# Designing a nanobody against a Leptospira BolA family protein

The target is a BolA family transcriptional regulator from an unclassified Leptospira, possibly just one domain of it.

Target sequence: MRTTRIKNLLTDNFSPSKMEIIDFTNEHRGHSGQDGSDETHIRLHIGGEVFEDLTLLESHRRIQDCLKAEFASGLHALEIHILK

Starting nanobody: QVQLVESGGGLVQVGGSLRLSCVVSGSFSRITLMGWYRQAPGKRREMVADIYNGGLTYYAGSVKGRFTISRDNAKKTSYLQMNNVKPEDTGVYYCRLLSGGSYWGQGTQVTVSS

All structures and binding effects here are predicted by computer rather than measured.

## Trial 1: Y58F and G100I

Problem: What is the verdict on Y58F with G100I (numbered sequentially along the chain): help, hindrance or neither?

Solution: A predicted help, and the pair becomes the baseline. In CDR2, Phe58 still packs against the target's helical Arg62 and Asp65, but gives up tyrosine's hydrogen bonds to them. In CDR3, Ile100 loses glycine's backbone hydrogen bond to the target's Glu49. These losses don't explain the gain, and neither change can be credited alone.

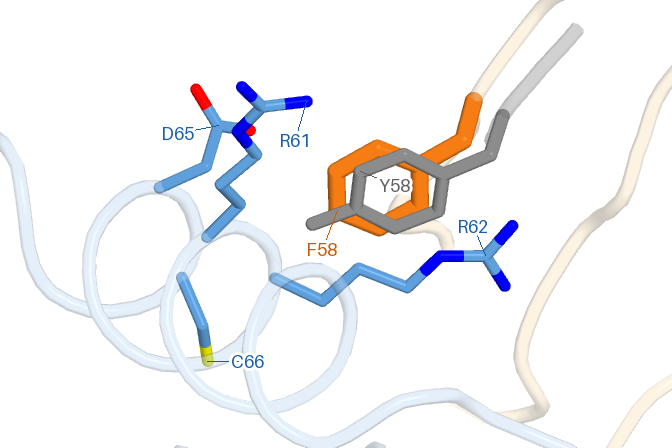
Y58F beside the target's Arg61, Arg62, Asp65 and Cys66, with the old side chain gray, the new one orange and target residues blue. In every panel, a dashed line is a polar contact in that particular model; the text follows the consensus of the predictions, so the two can differ.

## Trial 2: S99E

Problem: Can S99E be regarded as beneficial for engaging the target?

Solution: Yes, the predicted gain is large, and it joins the baseline. Like serine, Glu99 in CDR3 only grazes the target's Glu49, so the benefit may be indirect. The binder's Ile100 gains a backbone hydrogen bond to Glu49, and its Leu56 packs against the target's Phe14, although its Lys64 nears the target's like-charged Arg61.

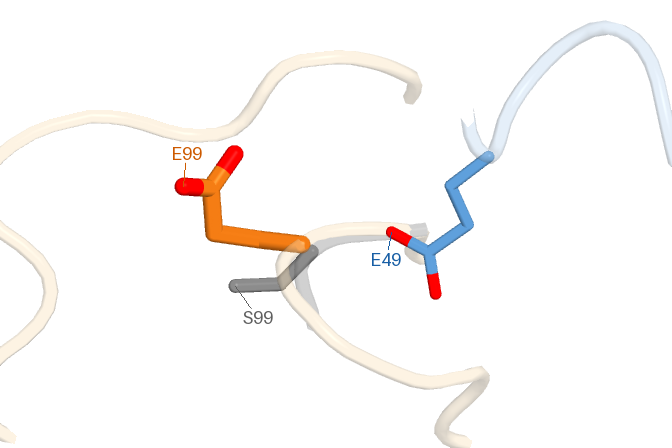
S99E near the target's Glu49.

## Trial 3: N53T

Problem: Should I worry that N53T might wreck binding?

Solution: Yes, binding is predicted to worsen sharply. Asn53 in CDR2 hydrogen-bonds to the backbone of the target's Asp12, which threonine hardly reaches. The binder's Arg30 and Leu56 also lose contacts, suggesting that the branched side chain unsettles its surroundings.

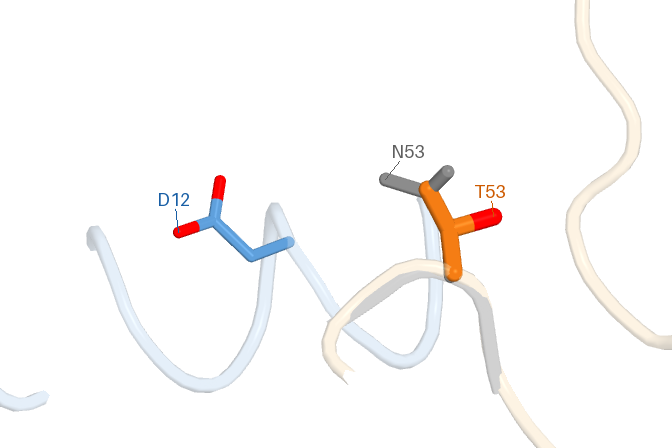
N53T near the target's Asp12.

## Trial 4: F58A and L98I

Problem: Do F58A and L98I help, hinder or do neither?

Solution: They are predicted to hinder greatly. The binder's Phe58 had rested against the target's Arg61, Arg62 and Asp65, and its Leu98, in CDR3, against Glu49 and Val50. The variant has no reliably placed complex, so there are no new contacts to compare.

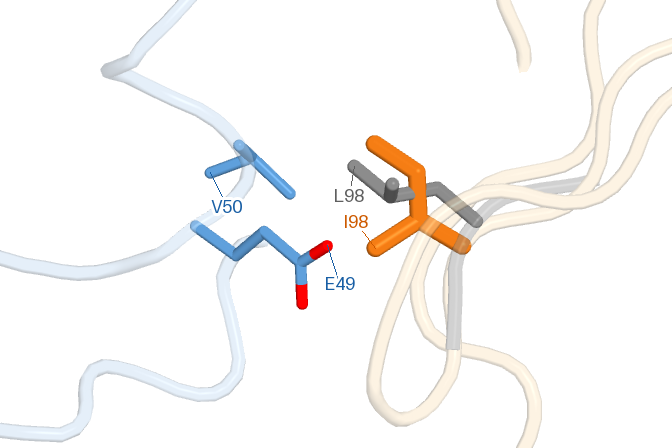
L98I beside the target's Glu49 and Val50.

## Trial 5: F58I and L98R

Problem: Is combining F58I with L98R beneficial?

Solution: No, it is predicted to be strongly detrimental. The binder's Arg98 trades leucine's packing for a hydrogen bond to the target's Glu49 backbone and a salt bridge with Asp53. Its Ile58 packs only against the target's Arg62, losing Arg61 and Asp65. Losing the broad ring may outweigh the new charge pairing.

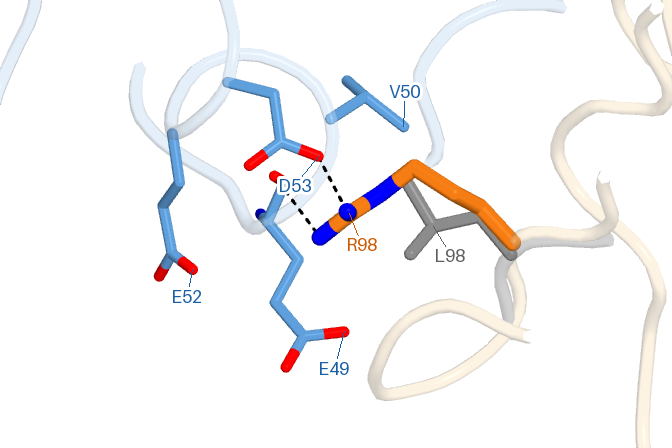
L98R among the target's Glu49, Val50, Glu52 and Asp53.

## Trial 6: L98R and I100R

Problem: Could L98R with I100R spoil binding?

Solution: No, predicted binding improves, and both enter the baseline. Where leucine only packed, the binder's Arg98 forms salt bridges with the target's Glu49, Glu52 and Asp53, while packing against Glu49 and hydrogen-bonding to its backbone. Arg100 keeps the backbone bond to Glu49, and the binder's Leu33 now meets the target's Val50. Positive charge plausibly suits this acidic patch, though the changes are not separated.

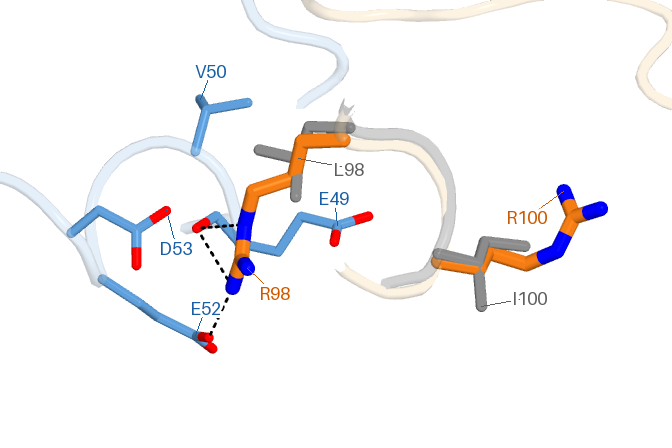
L98R and I100R by the target's Glu49, Val50, Glu52 and Asp53.

## Trial 7: R98G

Problem: What is the verdict on R98G?

Solution: A major predicted hindrance. The binder's Gly98 loses all of arginine's salt bridges and merely brushes the target's Asp53, while Gly101 loses its backbone bond to the target's Glu49. This lone change suggests that the arginine side chain anchors CDR3.

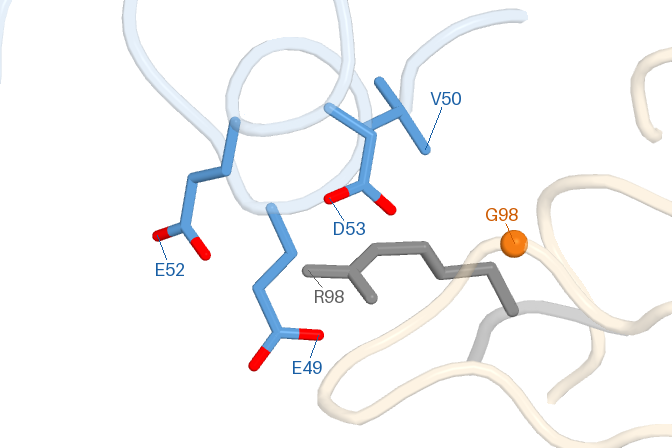
R98G by the target's Glu49, Val50, Glu52 and Asp53.

## Trial 8: G55P and R98Y

Problem: Can G55P with R98Y be considered beneficial?

Solution: No, the prediction is far poorer, with no dependable docked structure. Gly55 in CDR2 had made a backbone hydrogen bond to the target's Asn13. Proline restricts backbone shape and tyrosine lacks the charge of the binder's Arg98, so either could be responsible.

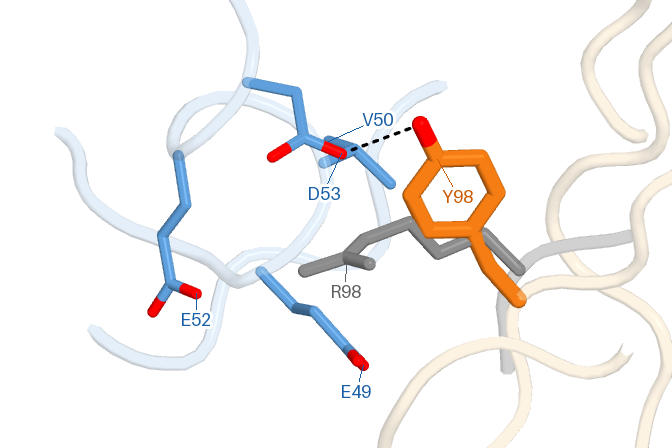
R98Y near the target's Glu49, Val50, Glu52 and Asp53.

## Trial 9: R30F

Problem: Is R30F cause for concern?

Solution: Yes, predicted binding worsens. Arg30 in CDR1 hydrogen-bonds to Ser15 in a target loop. Phenylalanine's ring cannot make that bond and scarcely contacts the serine, so this site seems to prefer a polar partner.

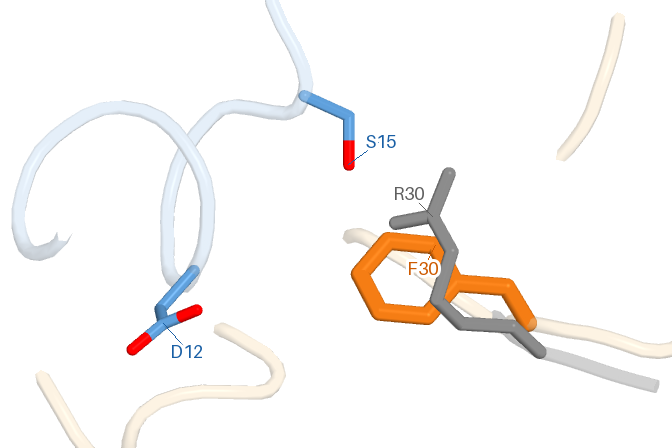
R30F near the target's Asp12 and Ser15.

## Trial 10: N53D and E99S

Problem: Are N53D and E99S a help, a hindrance or neither?

Solution: A large hindrance, by prediction. Before and after, binder position 53 only skims the target's Asp12 and Asn13, and position 99 its Glu49, so direct contacts explain little. The binder's Thr32 does lose a hydrogen bond to the target's Ser15. The new aspartate may repel Asp12, and E99S undoes an earlier gain.

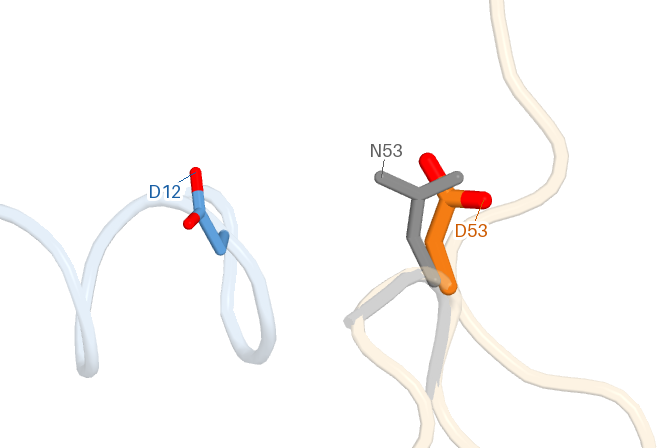
N53D near the target's Asp12.

## Trial 11: D50E and R98N

Problem: Does D50E with R98N benefit engagement?

Solution: No, it is predicted to do considerable harm. Glu50 in CDR2 preserves aspartate's salt bridge with the target's Arg62, but the binder's shorter, neutral Asn98 loses those with the acidic patch. That loss is the likelier cause, although the binder's Tyr52 also slips off the target's Val50.

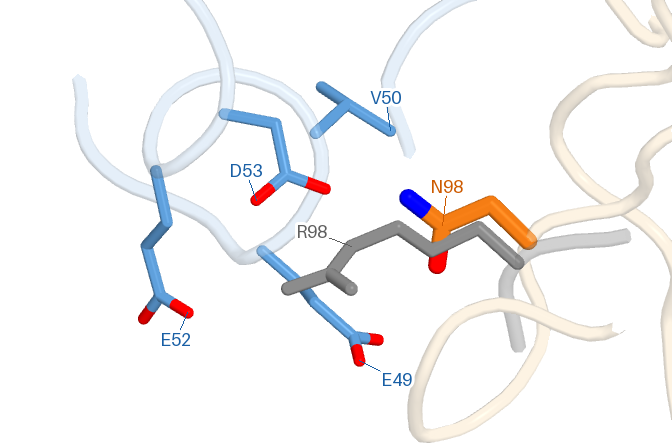
R98N by the target's Glu49, Val50, Glu52 and Asp53.

## Trial 12: F58Y

Problem: Might F58Y damage binding?

Solution: Yes, binding is expected to weaken. The binder's Tyr58 keeps the packing against the target's Arg62 and Asp65, and adds hydrogen bonds to Asp65 and the Arg61 backbone. The contacts don't explain the decline, but perhaps those bonds fail to repay the cost of stripping water from the hydroxyl.

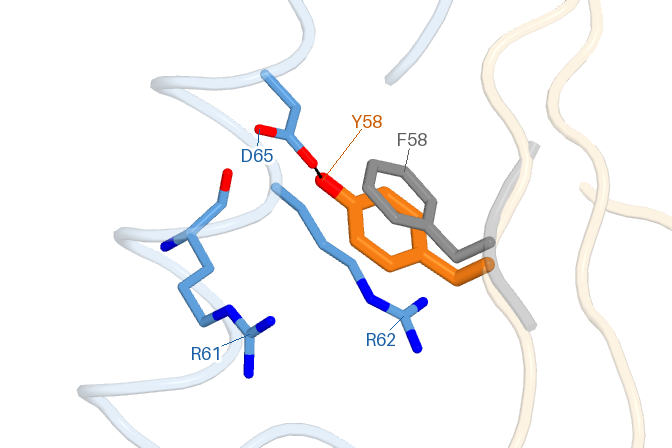
F58Y beside the target's Arg61, Arg62 and Asp65.

## Trial 13: T32Q and R98N

Problem: How should we judge T32Q with R98N?

Solution: As a serious predicted hindrance. In CDR1, Gln32 retains threonine's contacts with the target's Ser15 but loses the packing against Phe14. The binder's Asn98 rests against the target's Glu49 without salt bridges. Either loss could contribute.

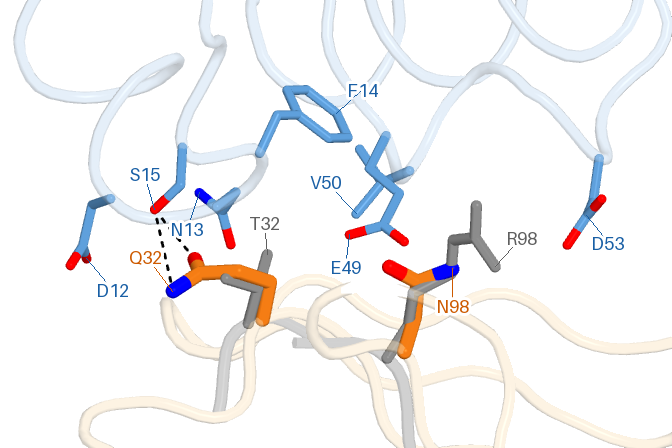
T32Q and R98N with the target's Asn13, Phe14, Ser15, Glu49, Val50 and Asp53.

## Trial 14: R98V

Problem: Can R98V be called beneficial?

Solution: No, modelled binding is much worse. The binder's Val98 packs against the target's Glu49 but makes none of arginine's salt bridges or hydrogen bonding. A small hydrophobic contact appears to be a poor substitute for long reach and positive charge.

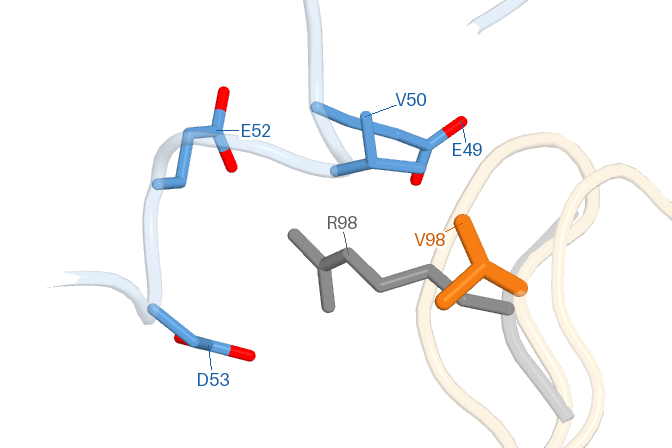
R98V by the target's Glu49, Val50, Glu52 and Asp53.

## Trial 15: L33K and Y52R

Problem: Should I be nervous about L33K with Y52R?

Solution: Yes, predicted binding falls steeply, and the complex cannot be placed with confidence. Leu33 in CDR1 had packed against the target's Val50. Tyr52 in CDR2 had nestled among its Asn13, Phe14, Val50 and Arg62, hydrogen-bonding to the last. Positive charges probably fit badly on a partly hydrophobic surface bordered by arginine.

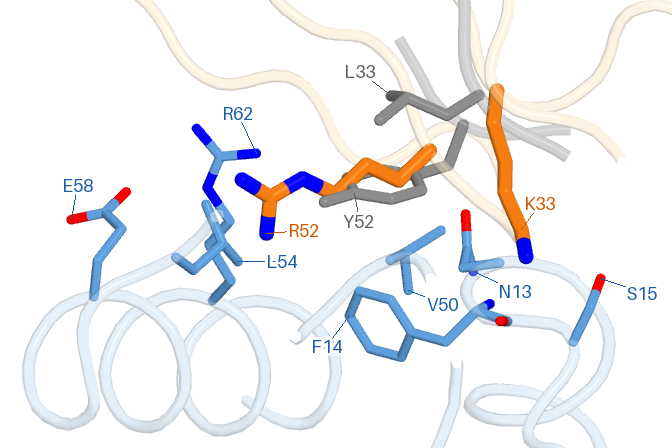
L33K and Y52R laid onto the baseline's pose, near the target's Asn13, Phe14, Val50 and Arg62.

## Trial 16: T32N and R98Y

Problem: Do T32N and R98Y help, hinder or make no difference?

Solution: They hinder heavily in the prediction. The binder's Asn32 keeps contact with the target's Ser15 but not Phe14, and its Tyr98 makes only slight contact with Asp53, forfeiting the salt bridges. CDR2 also loses backbone bonds to the target's Asn13, suggesting a wider disturbance.

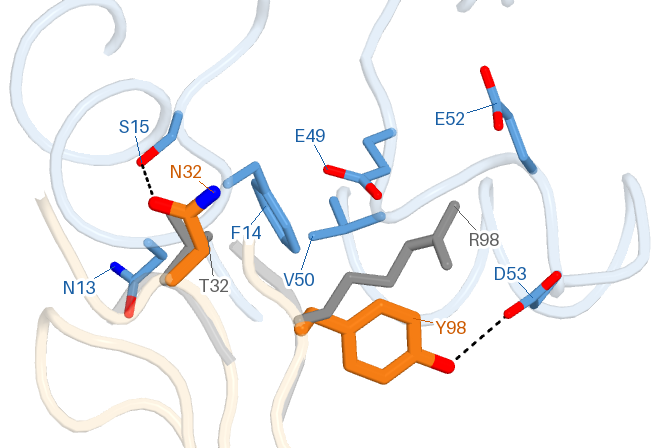
T32N and R98Y with the target's Phe14, Ser15, Glu49, Glu52 and Asp53.

## Trial 17: N53R and G55T

Problem: Is N53R with G55T good for engagement?

Solution: No, it is computed to be highly detrimental. The binder's Arg53 stays as marginal to the target's Asp12 and Asn13 as asparagine was, forming no salt bridge. Its Thr55 loses glycine's backbone bond to Asn13, perhaps because the loop needs glycine's flexibility.

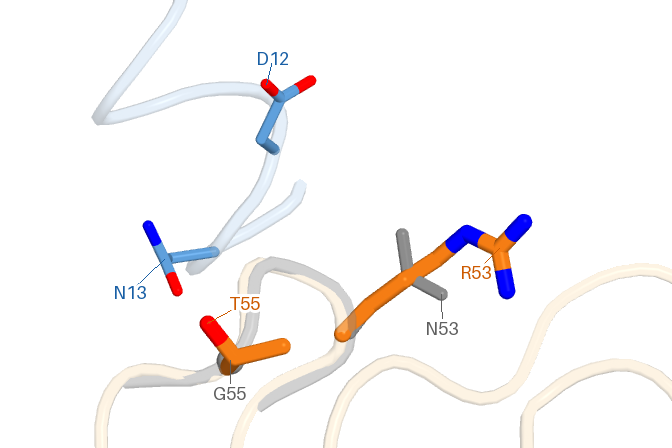
N53R and G55T near the target's Asp12 and Asn13.

## What this target wants from a binder

The best design is the baseline from trial 6, carrying Y58F, L98R, S99E and G100R. It has a confidently modelled interface and is predicted to bind far better than the starting nanobody.

Final sequence: QVQLVESGGGLVQVGGSLRLSCVVSGSFSRITLMGWYRQAPGKRREMVADIYNGGLTFYAGSVKGRFTISRDNAKKTSYLQMNNVKPEDTGVYYCRLRERGSYWGQGTQVTVSS

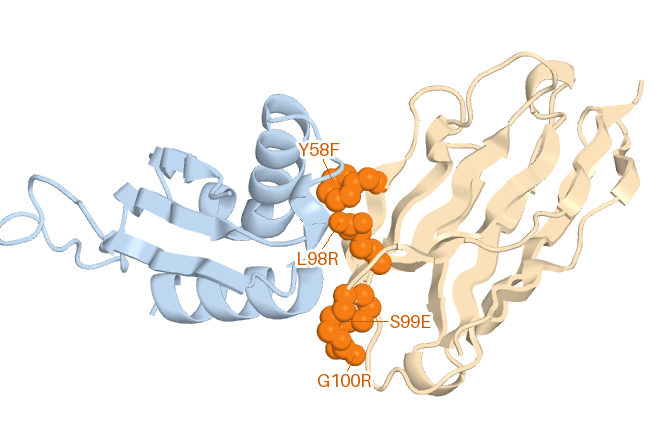
The final complex, with the target pale blue, the binder pale orange and the side chains that differ from the start as orange spheres.

In CDR3, the predictions favor arginine at 98, reaching the target's Glu49, Glu52 and Asp53, alongside Arg96, which also pairs with Asp53. The binder's Arg100 and Gly101 hold Glu49 through their backbones. Glutamate is favored over serine at 99, despite little direct contact.

In CDR2, they favor phenylalanine over tyrosine at 58, against the target's Arg62 and Asp65. The best design also keeps acidic Asp50 paired with the target's Arg62, aromatic Tyr52 and hydrophobic Leu56 against its Phe14, and Asn53, Gly54 and Gly55 beside its Asp12 and Asn13. In CDR1, polar Arg30 and Thr32 hydrogen-bond to the target's Ser15, while Leu33 covers its Val50.

The predictions argue against trading the binder's Arg98 for a small neutral residue, and against threonine at 53 or phenylalanine at 30. With less certainty, since the changes came in pairs, they also discourage losing the ring at 58, replacing Gly55 or Thr32, and putting positive charges at 33 and 52.